# A minibinder for a Rhizobium winged helix DNA-binding protein

The target is a winged helix DNA-binding protein from Rhizobium.

Target sequence: MTAGHLEPPVGSEGRALLRRIRIFANEYPVAQEVSLRSVHDMAARGFIQRHGKGRSLLRLTAKGEMHLDGIMRCE

Starting minibinder: SSEEKLLKKMVKTLKKLKKEIKNQYPRYLARVKRVKKSGYSKEKQKKRIKEMKKSHKEDKEVNKAAFKIHLDALKKAAEENGFDAEKYVKEVNQ

Structure prediction before any mutation:
Amino acid sequence: MTAGHLEPPVGSEGRALLRRIRIFANEYPVAQEVSLRSVHDMAARGFIQRHGKGRSLLRLTAKGEMHLDGIMRCE
Amino acid sequence: SSEEKLLKKMVKTLKKLKKEIKNQYPRYLARVKRVKKSGYSKEKQKKRIKEMKKSHKEDKEVNKAAFKIHLDALKKAAEENGFDAEKYVKEVNQ
Repeated sequence: MTAGHLEPPVGSEGRALLRRIRIFANEYPVAQEVSLRSVHDMAARGFIQRHGKGRSLLRLTAKGEMHLDGIMRCE
Repeated sequence: SSEEKLLKKMVKTLKKLKKEIKNQYPRYLARVKRVKKSGYSKEKQKKRIKEMKKSHKEDKEVNKAAFKIHLDALKKAAEENGFDAEKYVKEVNQ
């Protein structure tokens, strides 16, 4: 069974978050993120996950790294 | 000290974020150029560029807000460890 309709594309806010996590070398403090909605959306898409002490930090997953690499190649 | 090494790492990270924000406009212009070279009608080109301009502006504002929050975190980390916060803020801004 093919999924009926496509998920919405990753918005600019989500892409900006992924780039920030990479800039922070996967040590991005969740408590200081501007938009929890973006965190939830990127996590739901499998692009990021929590890690570190008390699961206080965000990192890119392998899927998230590949997605971000694909965006950067098209720029 | 290990505390000062942490502060210097935070400064370096914030400089990278500042540079990312600065680079957003040239990237936007490059995308506009590609749309103008596309096979789209002039009407569709104008609509696409208008949407891209709005997205660029929103993206930049989110990153600016993030920069402010993380700069405040640097200040607090400096103060908590007995360092002059304004020294490190100036270093971020050059």

All structures and binding effects described here are computed predictions, and none has been measured.

## Around target Phe24, Arg20 and the Gln32–Val34 stretch

The first candidate carries M10L, and predicted binding is improved. Met10, on the binder's first helix, has no consistent contact with the target, whereas Leu10 just reaches target Phe24. A branched, less flexible hydrophobic side chain may sit better beside the aromatic ring, though so light a contact is only a partial explanation. This candidate becomes the template, the design to which later mutations are added.

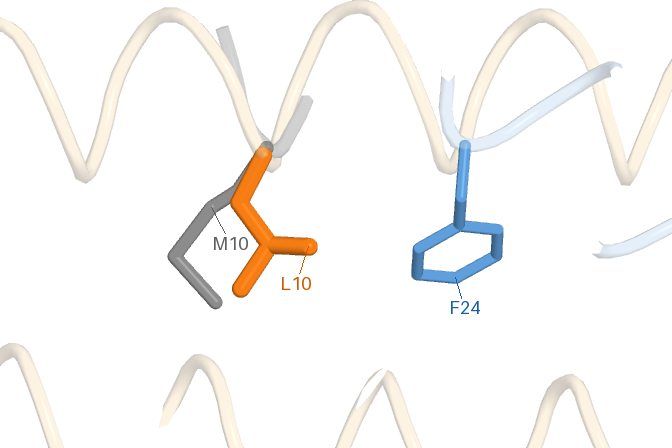
M10L beside target Phe24, with the old side chain in gray, the new one in orange and target residues in blue. Here and below, any dashes link polar atoms that lie close in one sampled model; the text goes by what most predictions agree on, which may be fewer bonds.

A66N, on the binder's second helix, sharply reduces predicted binding. Ala66 rests against target Arg20, and with asparagine there the binder has no reliable modelled position on the target. The larger, polar amide may be hard to accommodate as this template sits. Alanine stays.

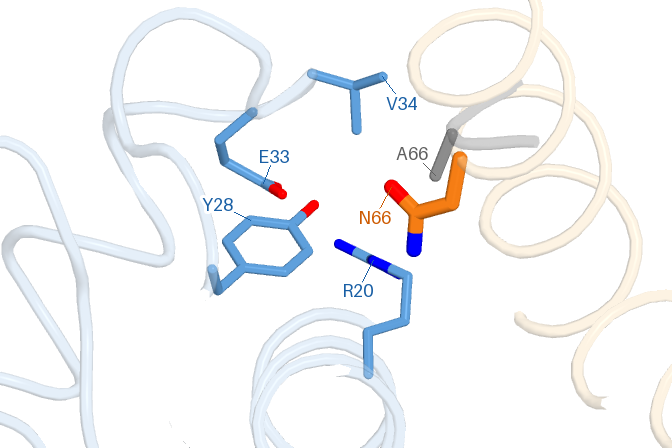
A66N laid onto the template's pose, with target Arg20, Tyr28, Glu33 and Val34.

With A65L, predicted binding is reduced. Binder Ala65 only grazes target Val34, while leucine presses against it. Two hydrophobic side chains would ordinarily pair well, so the added contact does not explain the loss. The template keeps Ala65.

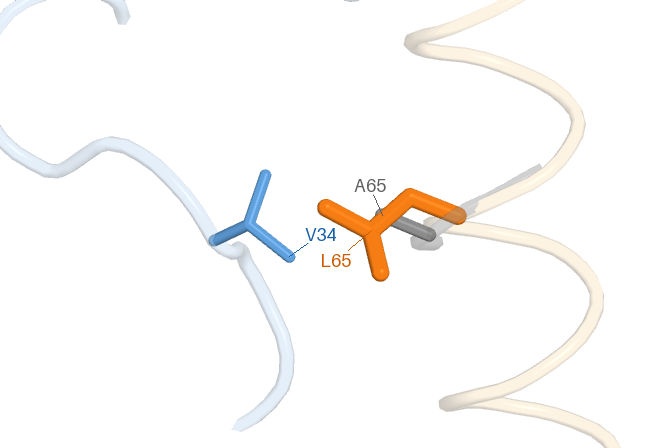
A65L next to target Val34.

A73V brings a large reduction in predicted binding. Valine turns binder Ala73's faint contact with target Gln32 into a firmer one, and binder Glu20 gains a salt bridge to target Arg19. Neither accounts for the result. Valine branches close to the backbone and suits a helix less well than alanine, which may outweigh both gains. The mutation is dropped.

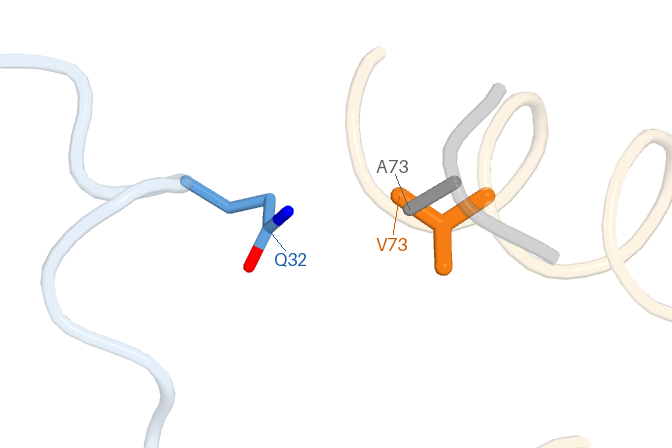
A73V next to target Gln32.

## Target Glu75 and the helix from Ser12 to Phe24

Predicted binding is reduced by R27F. Arg27, on the binder's first helix, lightly contacts Glu75, the target's last residue, and phenylalanine finds no lasting partner. Binder Arg34 also loses its hydrogen bond to the Glu75 backbone, and binder His70 loses contact with target Pro29. A positive side chain plausibly suits this acidic chain end better than an aromatic ring, and Arg27 is retained.

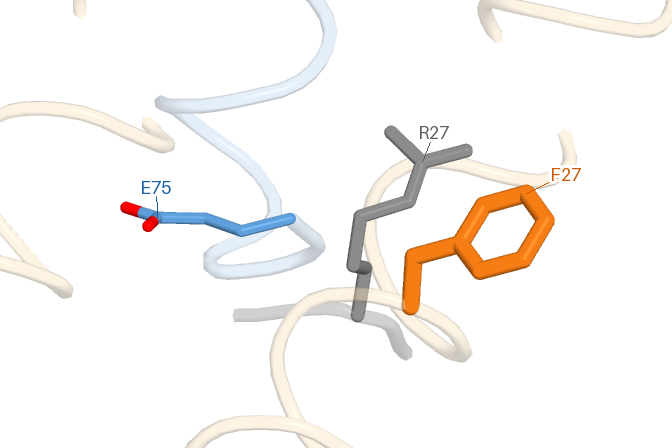
R27F near target Glu75.

The next candidate combines R27Q and E58K, and predicted binding is greatly reduced. In the template, binder Arg27 brushes target Glu75, and Glu58 on the second helix hydrogen-bonds to target Ser12. The pair removes one charge and reverses another, and the resulting complex is too uncertain to read contacts from. The loss cannot be assigned to either mutation, and neither is kept.

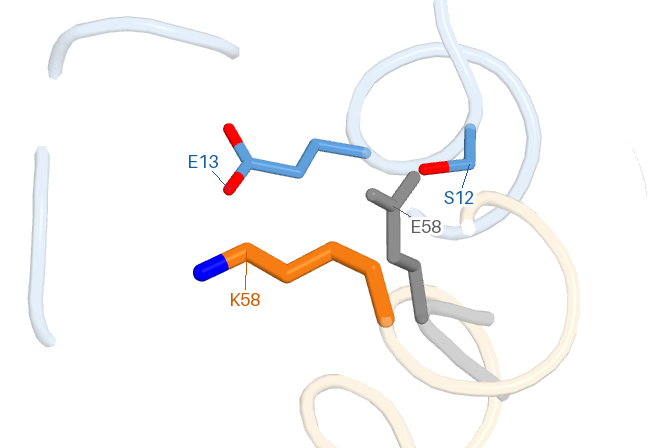
E58K with target Ser12 and Glu13.

E20S alone also reduces predicted binding steeply. Binder Glu20 lies against target Ile23 and is within reach of target Arg19, with which it forms a salt bridge in the starting design. The serine variant has no dependable docking position. Serine probably lacks both the length to cover Ile23 and the charge to complement Arg19, so glutamate remains.

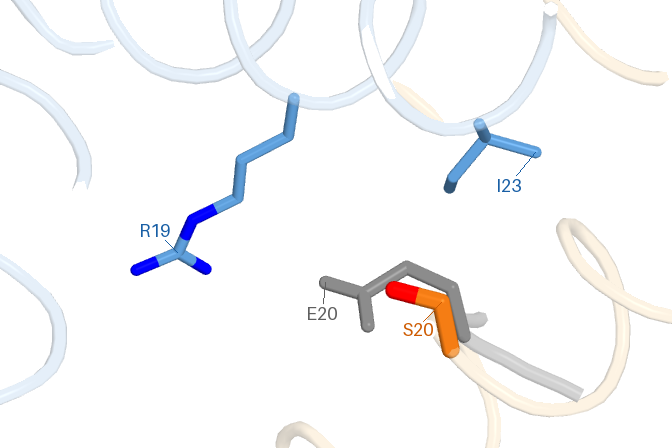
E20S with target Arg19 and Ile23.

## The patch around target Tyr28

For H70A, predicted binding is heavily reduced. His70, on the binder's second helix, nestles among target Phe24, Tyr28, Pro29 and Gln32 and hydrogen-bonds to Tyr28. Alanine offers neither a flat ring nor a hydrogen-bonding side chain, and the variant cannot be placed on the target with confidence. This suggests that His70 is an anchor, and the template keeps it.

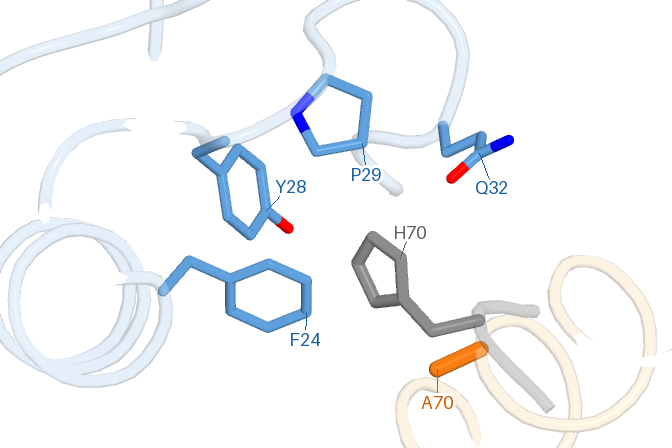
H70A laid onto the template's pose, with target Phe24, Tyr28, Pro29 and Gln32.

## Along the target helix from Ser12 to Phe24

S55G leaves predicted binding essentially unchanged. Ser55, on the binder's second helix, hydrogen-bonds to target Arg15, whereas glycine makes only glancing contact with target Ser12. Binder Arg31 also stops leaning on target Glu75. The serine's hydrogen bond seems to be worth little, perhaps because water can replace it. The template stays as it is.

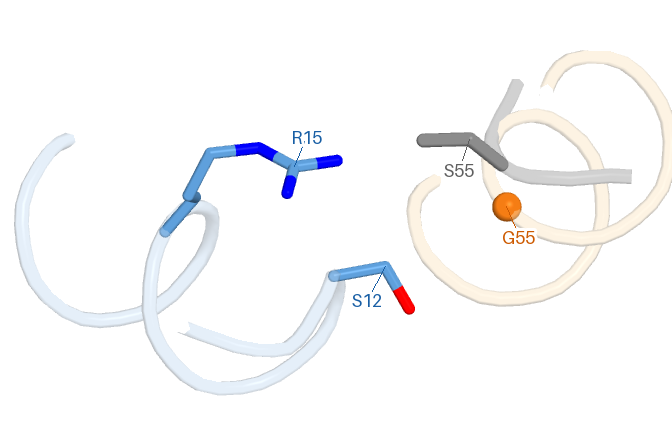
S55G with target Ser12 and Arg15.

Together, L17F and R31Y reduce predicted binding. Both lie on the binder's first helix. Phe17 meets target Arg20 and Ile23 just as Leu17 does, while Tyr31 stays against target Glu75 but cannot form Arg31's salt bridge. The lost charge pair or the bulkier ring at position 17 could be responsible, and this candidate cannot separate them. Both are set aside.

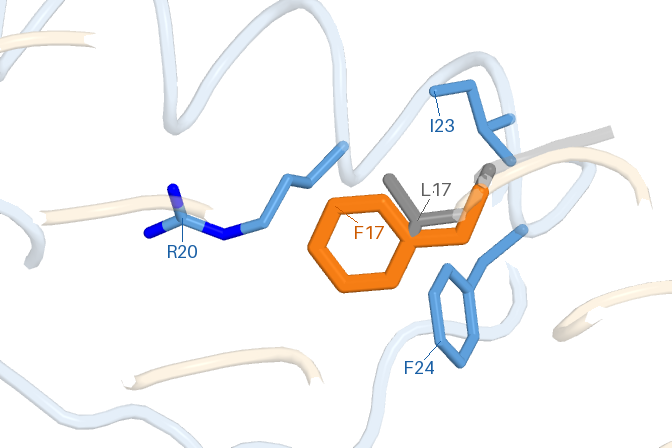
L17F with target Arg20, Ile23 and Phe24.

When L17F is paired with E20R, predicted binding is reduced by a wide margin. The template's contacts, from Leu17 to target Arg20 and Ile23 and from Glu20 to target Ile23, give way to an unreliable model of the complex. Arginine at binder position 20 would bring positive charge near target Arg19. That fits with the loss after E20S, although Phe17 may contribute too. Neither mutation is carried forward.

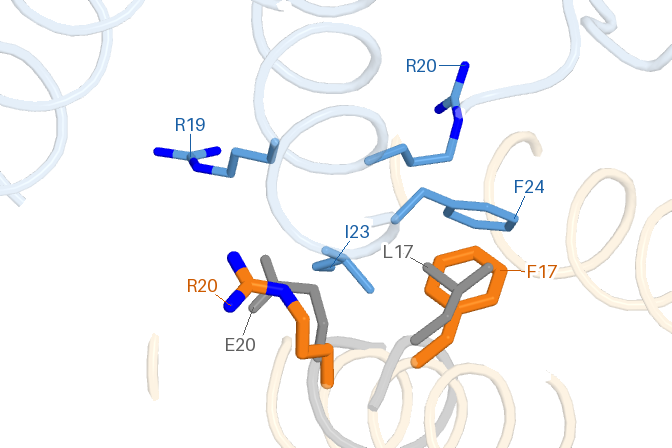
L17F and E20R laid onto the template's pose, with target Arg19, Arg20, Ile23 and Phe24.

A large reduction in predicted binding follows L17I with A66V. Binder Leu17 and Ala66 both touch target Arg20, one from each helix, and Leu17 also meets target Ile23. With both replaced, no convincing arrangement emerges. Isoleucine and valine each branch near the backbone, which could disturb the helices or their fit around Arg20, but their separate effects are unknown. The pair is discarded.

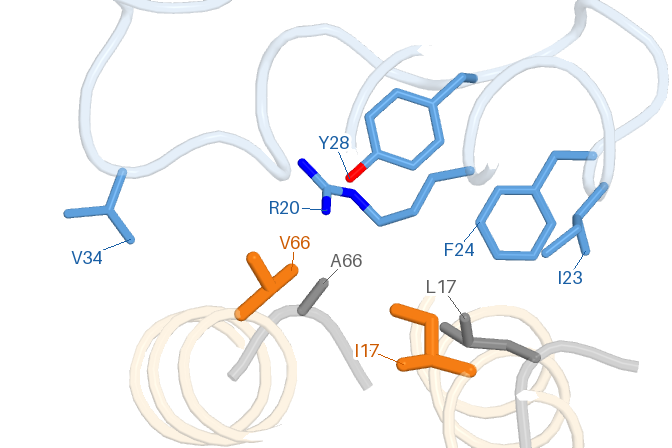
L17I and A66V with target Arg20, Ile23, Phe24, Tyr28 and Val34.

The candidate with T13A and D59L has improved predicted binding. On the binder's first helix, Thr13 contacts target Ile23 and Phe24, and the smaller alanine keeps only Phe24. On the second, Asp59 touches and hydrogen-bonds to target Ser12, while leucine lies against target Ala16 instead.

Elsewhere, binder Lys9 gains a salt bridge to target Glu27, binder Lys16 reaches target Ile23, and binder Glu20 pairs with target Arg19. Binder Arg31 loses its close contact with target Glu75. Leucine is a reasonable match for the nonpolar surface at Ala16, and a smaller residue 13 may let the first helix settle differently, but the credit belongs to the pair. This candidate is the new template.

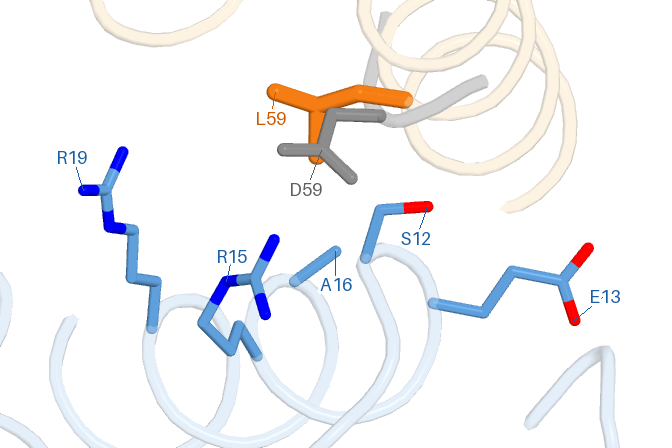
D59L with target Ser12, Glu13, Arg15, Ala16 and Arg19.

## The target's Gln32–Val34 stretch

A66N returns on this template, and predicted binding is improved. Where binder Ala66 leans on target Arg20, Asn66 lies against target Glu33 and hydrogen-bonds both to it and to the backbone of target Val34. An amide can donate and accept hydrogen bonds, which suits the polar groups of this loop.

Other contacts shift too. Binder Glu20 and Arg27 come up against target Arg19, and binder Arg31 moves near the like-charged target Arg15. Binder Leu17 leaves target Ile23, and the hydrogen bonds from binder Glu58 to target Ser12 and from binder Asn63 to target Arg20 disappear.

The same mutation was strongly unfavorable earlier, and the two templates differ only by T13A and D59L. That pair presumably allows a seating in which asparagine can reach its partners. Asn66 joins the template.

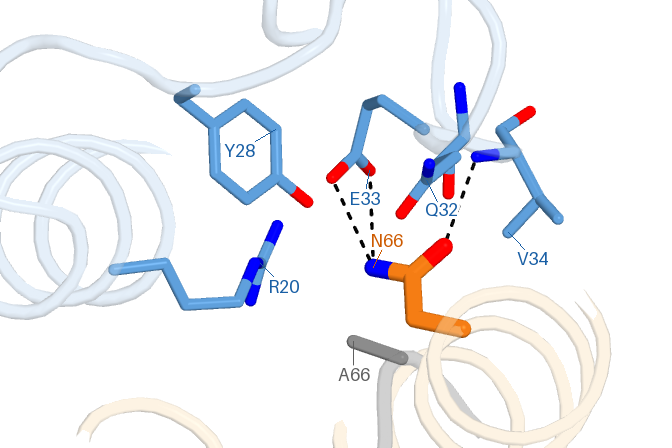
A66N with target Arg20, Tyr28, Gln32, Glu33 and Val34.

With I69N, predicted binding is about the same. Binder Ile69 rests against target Gln32, and asparagine keeps that contact while adding a hydrogen bond to the Gln32 backbone. Binder His70 gains contact with target Pro29 but loses its hydrogen bond to Gln32. Binder Ala73 closes on Gln32, and binder Arg27 leaves target Arg19. The gains and losses appear to cancel, and Ile69 stays.

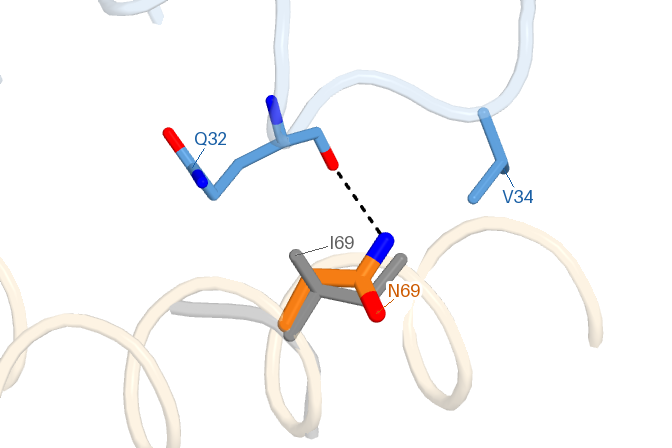
I69N with target Gln32 and Val34.

## Beside target Ser12 and Glu13

E58L makes no appreciable difference to predicted binding. Binder Glu58 sits close to the like-charged target Glu13, and leucine replaces that pairing with a neutral contact. Removing a repulsion might be expected to help, but it may be weak to begin with, and leucine offers a glutamate no polar partner. The mutation is not adopted.

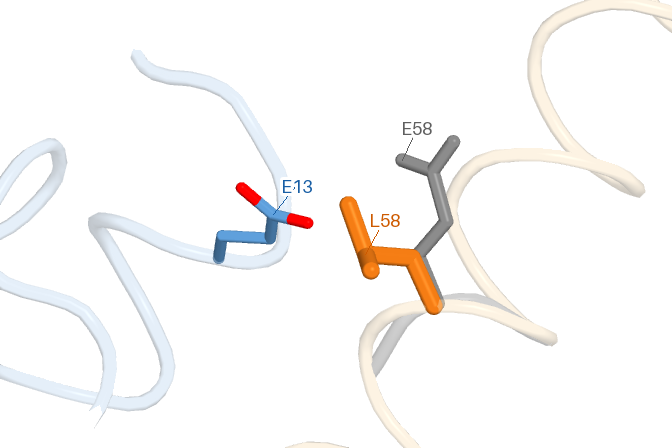
E58L next to target Glu13.

Predicted binding is likewise unchanged by S55A. Serine and alanine at this binder position both merely skim target Ser12 and Glu13. As with S55G, the hydroxyl seems dispensable. The template keeps Ser55.

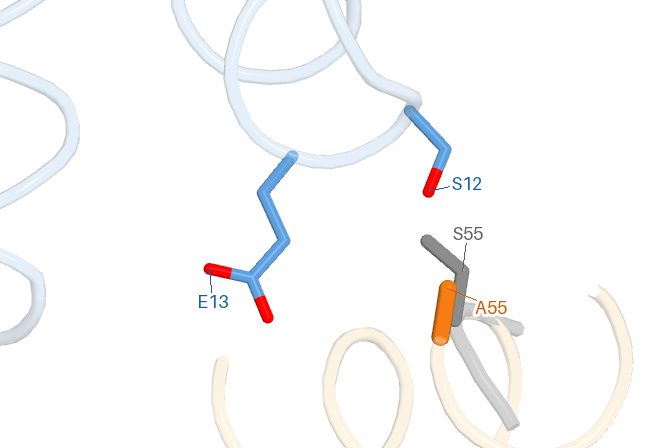
S55A with target Ser12 and Glu13.

## The interface as a whole

The best design overall carries M10L, T13A, D59L and A66N. Its predicted binding is greatly improved over the starting design, and its interface is modelled with confidence.

Final minibinder: SSEEKLLKKLVKALKKLKKEIKNQYPRYLARVKRVKKSGYSKEKQKKRIKEMKKSHKELKEVNKANFKIHLDALKKAAEENGFDAEKYVKEVNQ

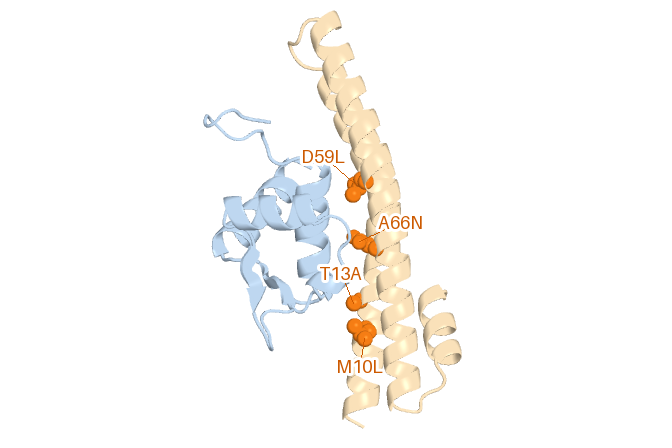
The final complex, with the target in pale blue, the binder in pale orange and the side chains that differ from the start as orange spheres.

The predictions favor a binder that covers the target's Ser12–Phe24 helix and reaches across to Tyr28 and the Gln32–Val34 stretch. Binder His70 supplies a hydrogen-bonding ring among target Phe24, Tyr28 and Gln32, and binder Glu20 supplies a long acidic side chain across target Arg19 and Ile23. Shortening either is very costly in the models.

Nonpolar residues fill out the binder's face: Leu10 and Ala13 toward target Phe24, Leu17 against target Arg20, Leu59 over target Glu13 and Ala16, and Val62 against target Val34 and Ser35. Asparagine is favored at binder position 66 for its hydrogen bonds to target Glu33 and Val34, but only once Ala13 and Leu59 are present.

The predictions argue against leucine at binder position 65, valine at 73 and phenylalanine at 27, and give no support to replacing Leu17, although that was only tried alongside other mutations. They tolerate glycine or alanine at 55, leucine at 58 and asparagine at 69. On this target, an extra contact does not by itself improve predicted binding, and a mutation's value can depend on the template that carries it.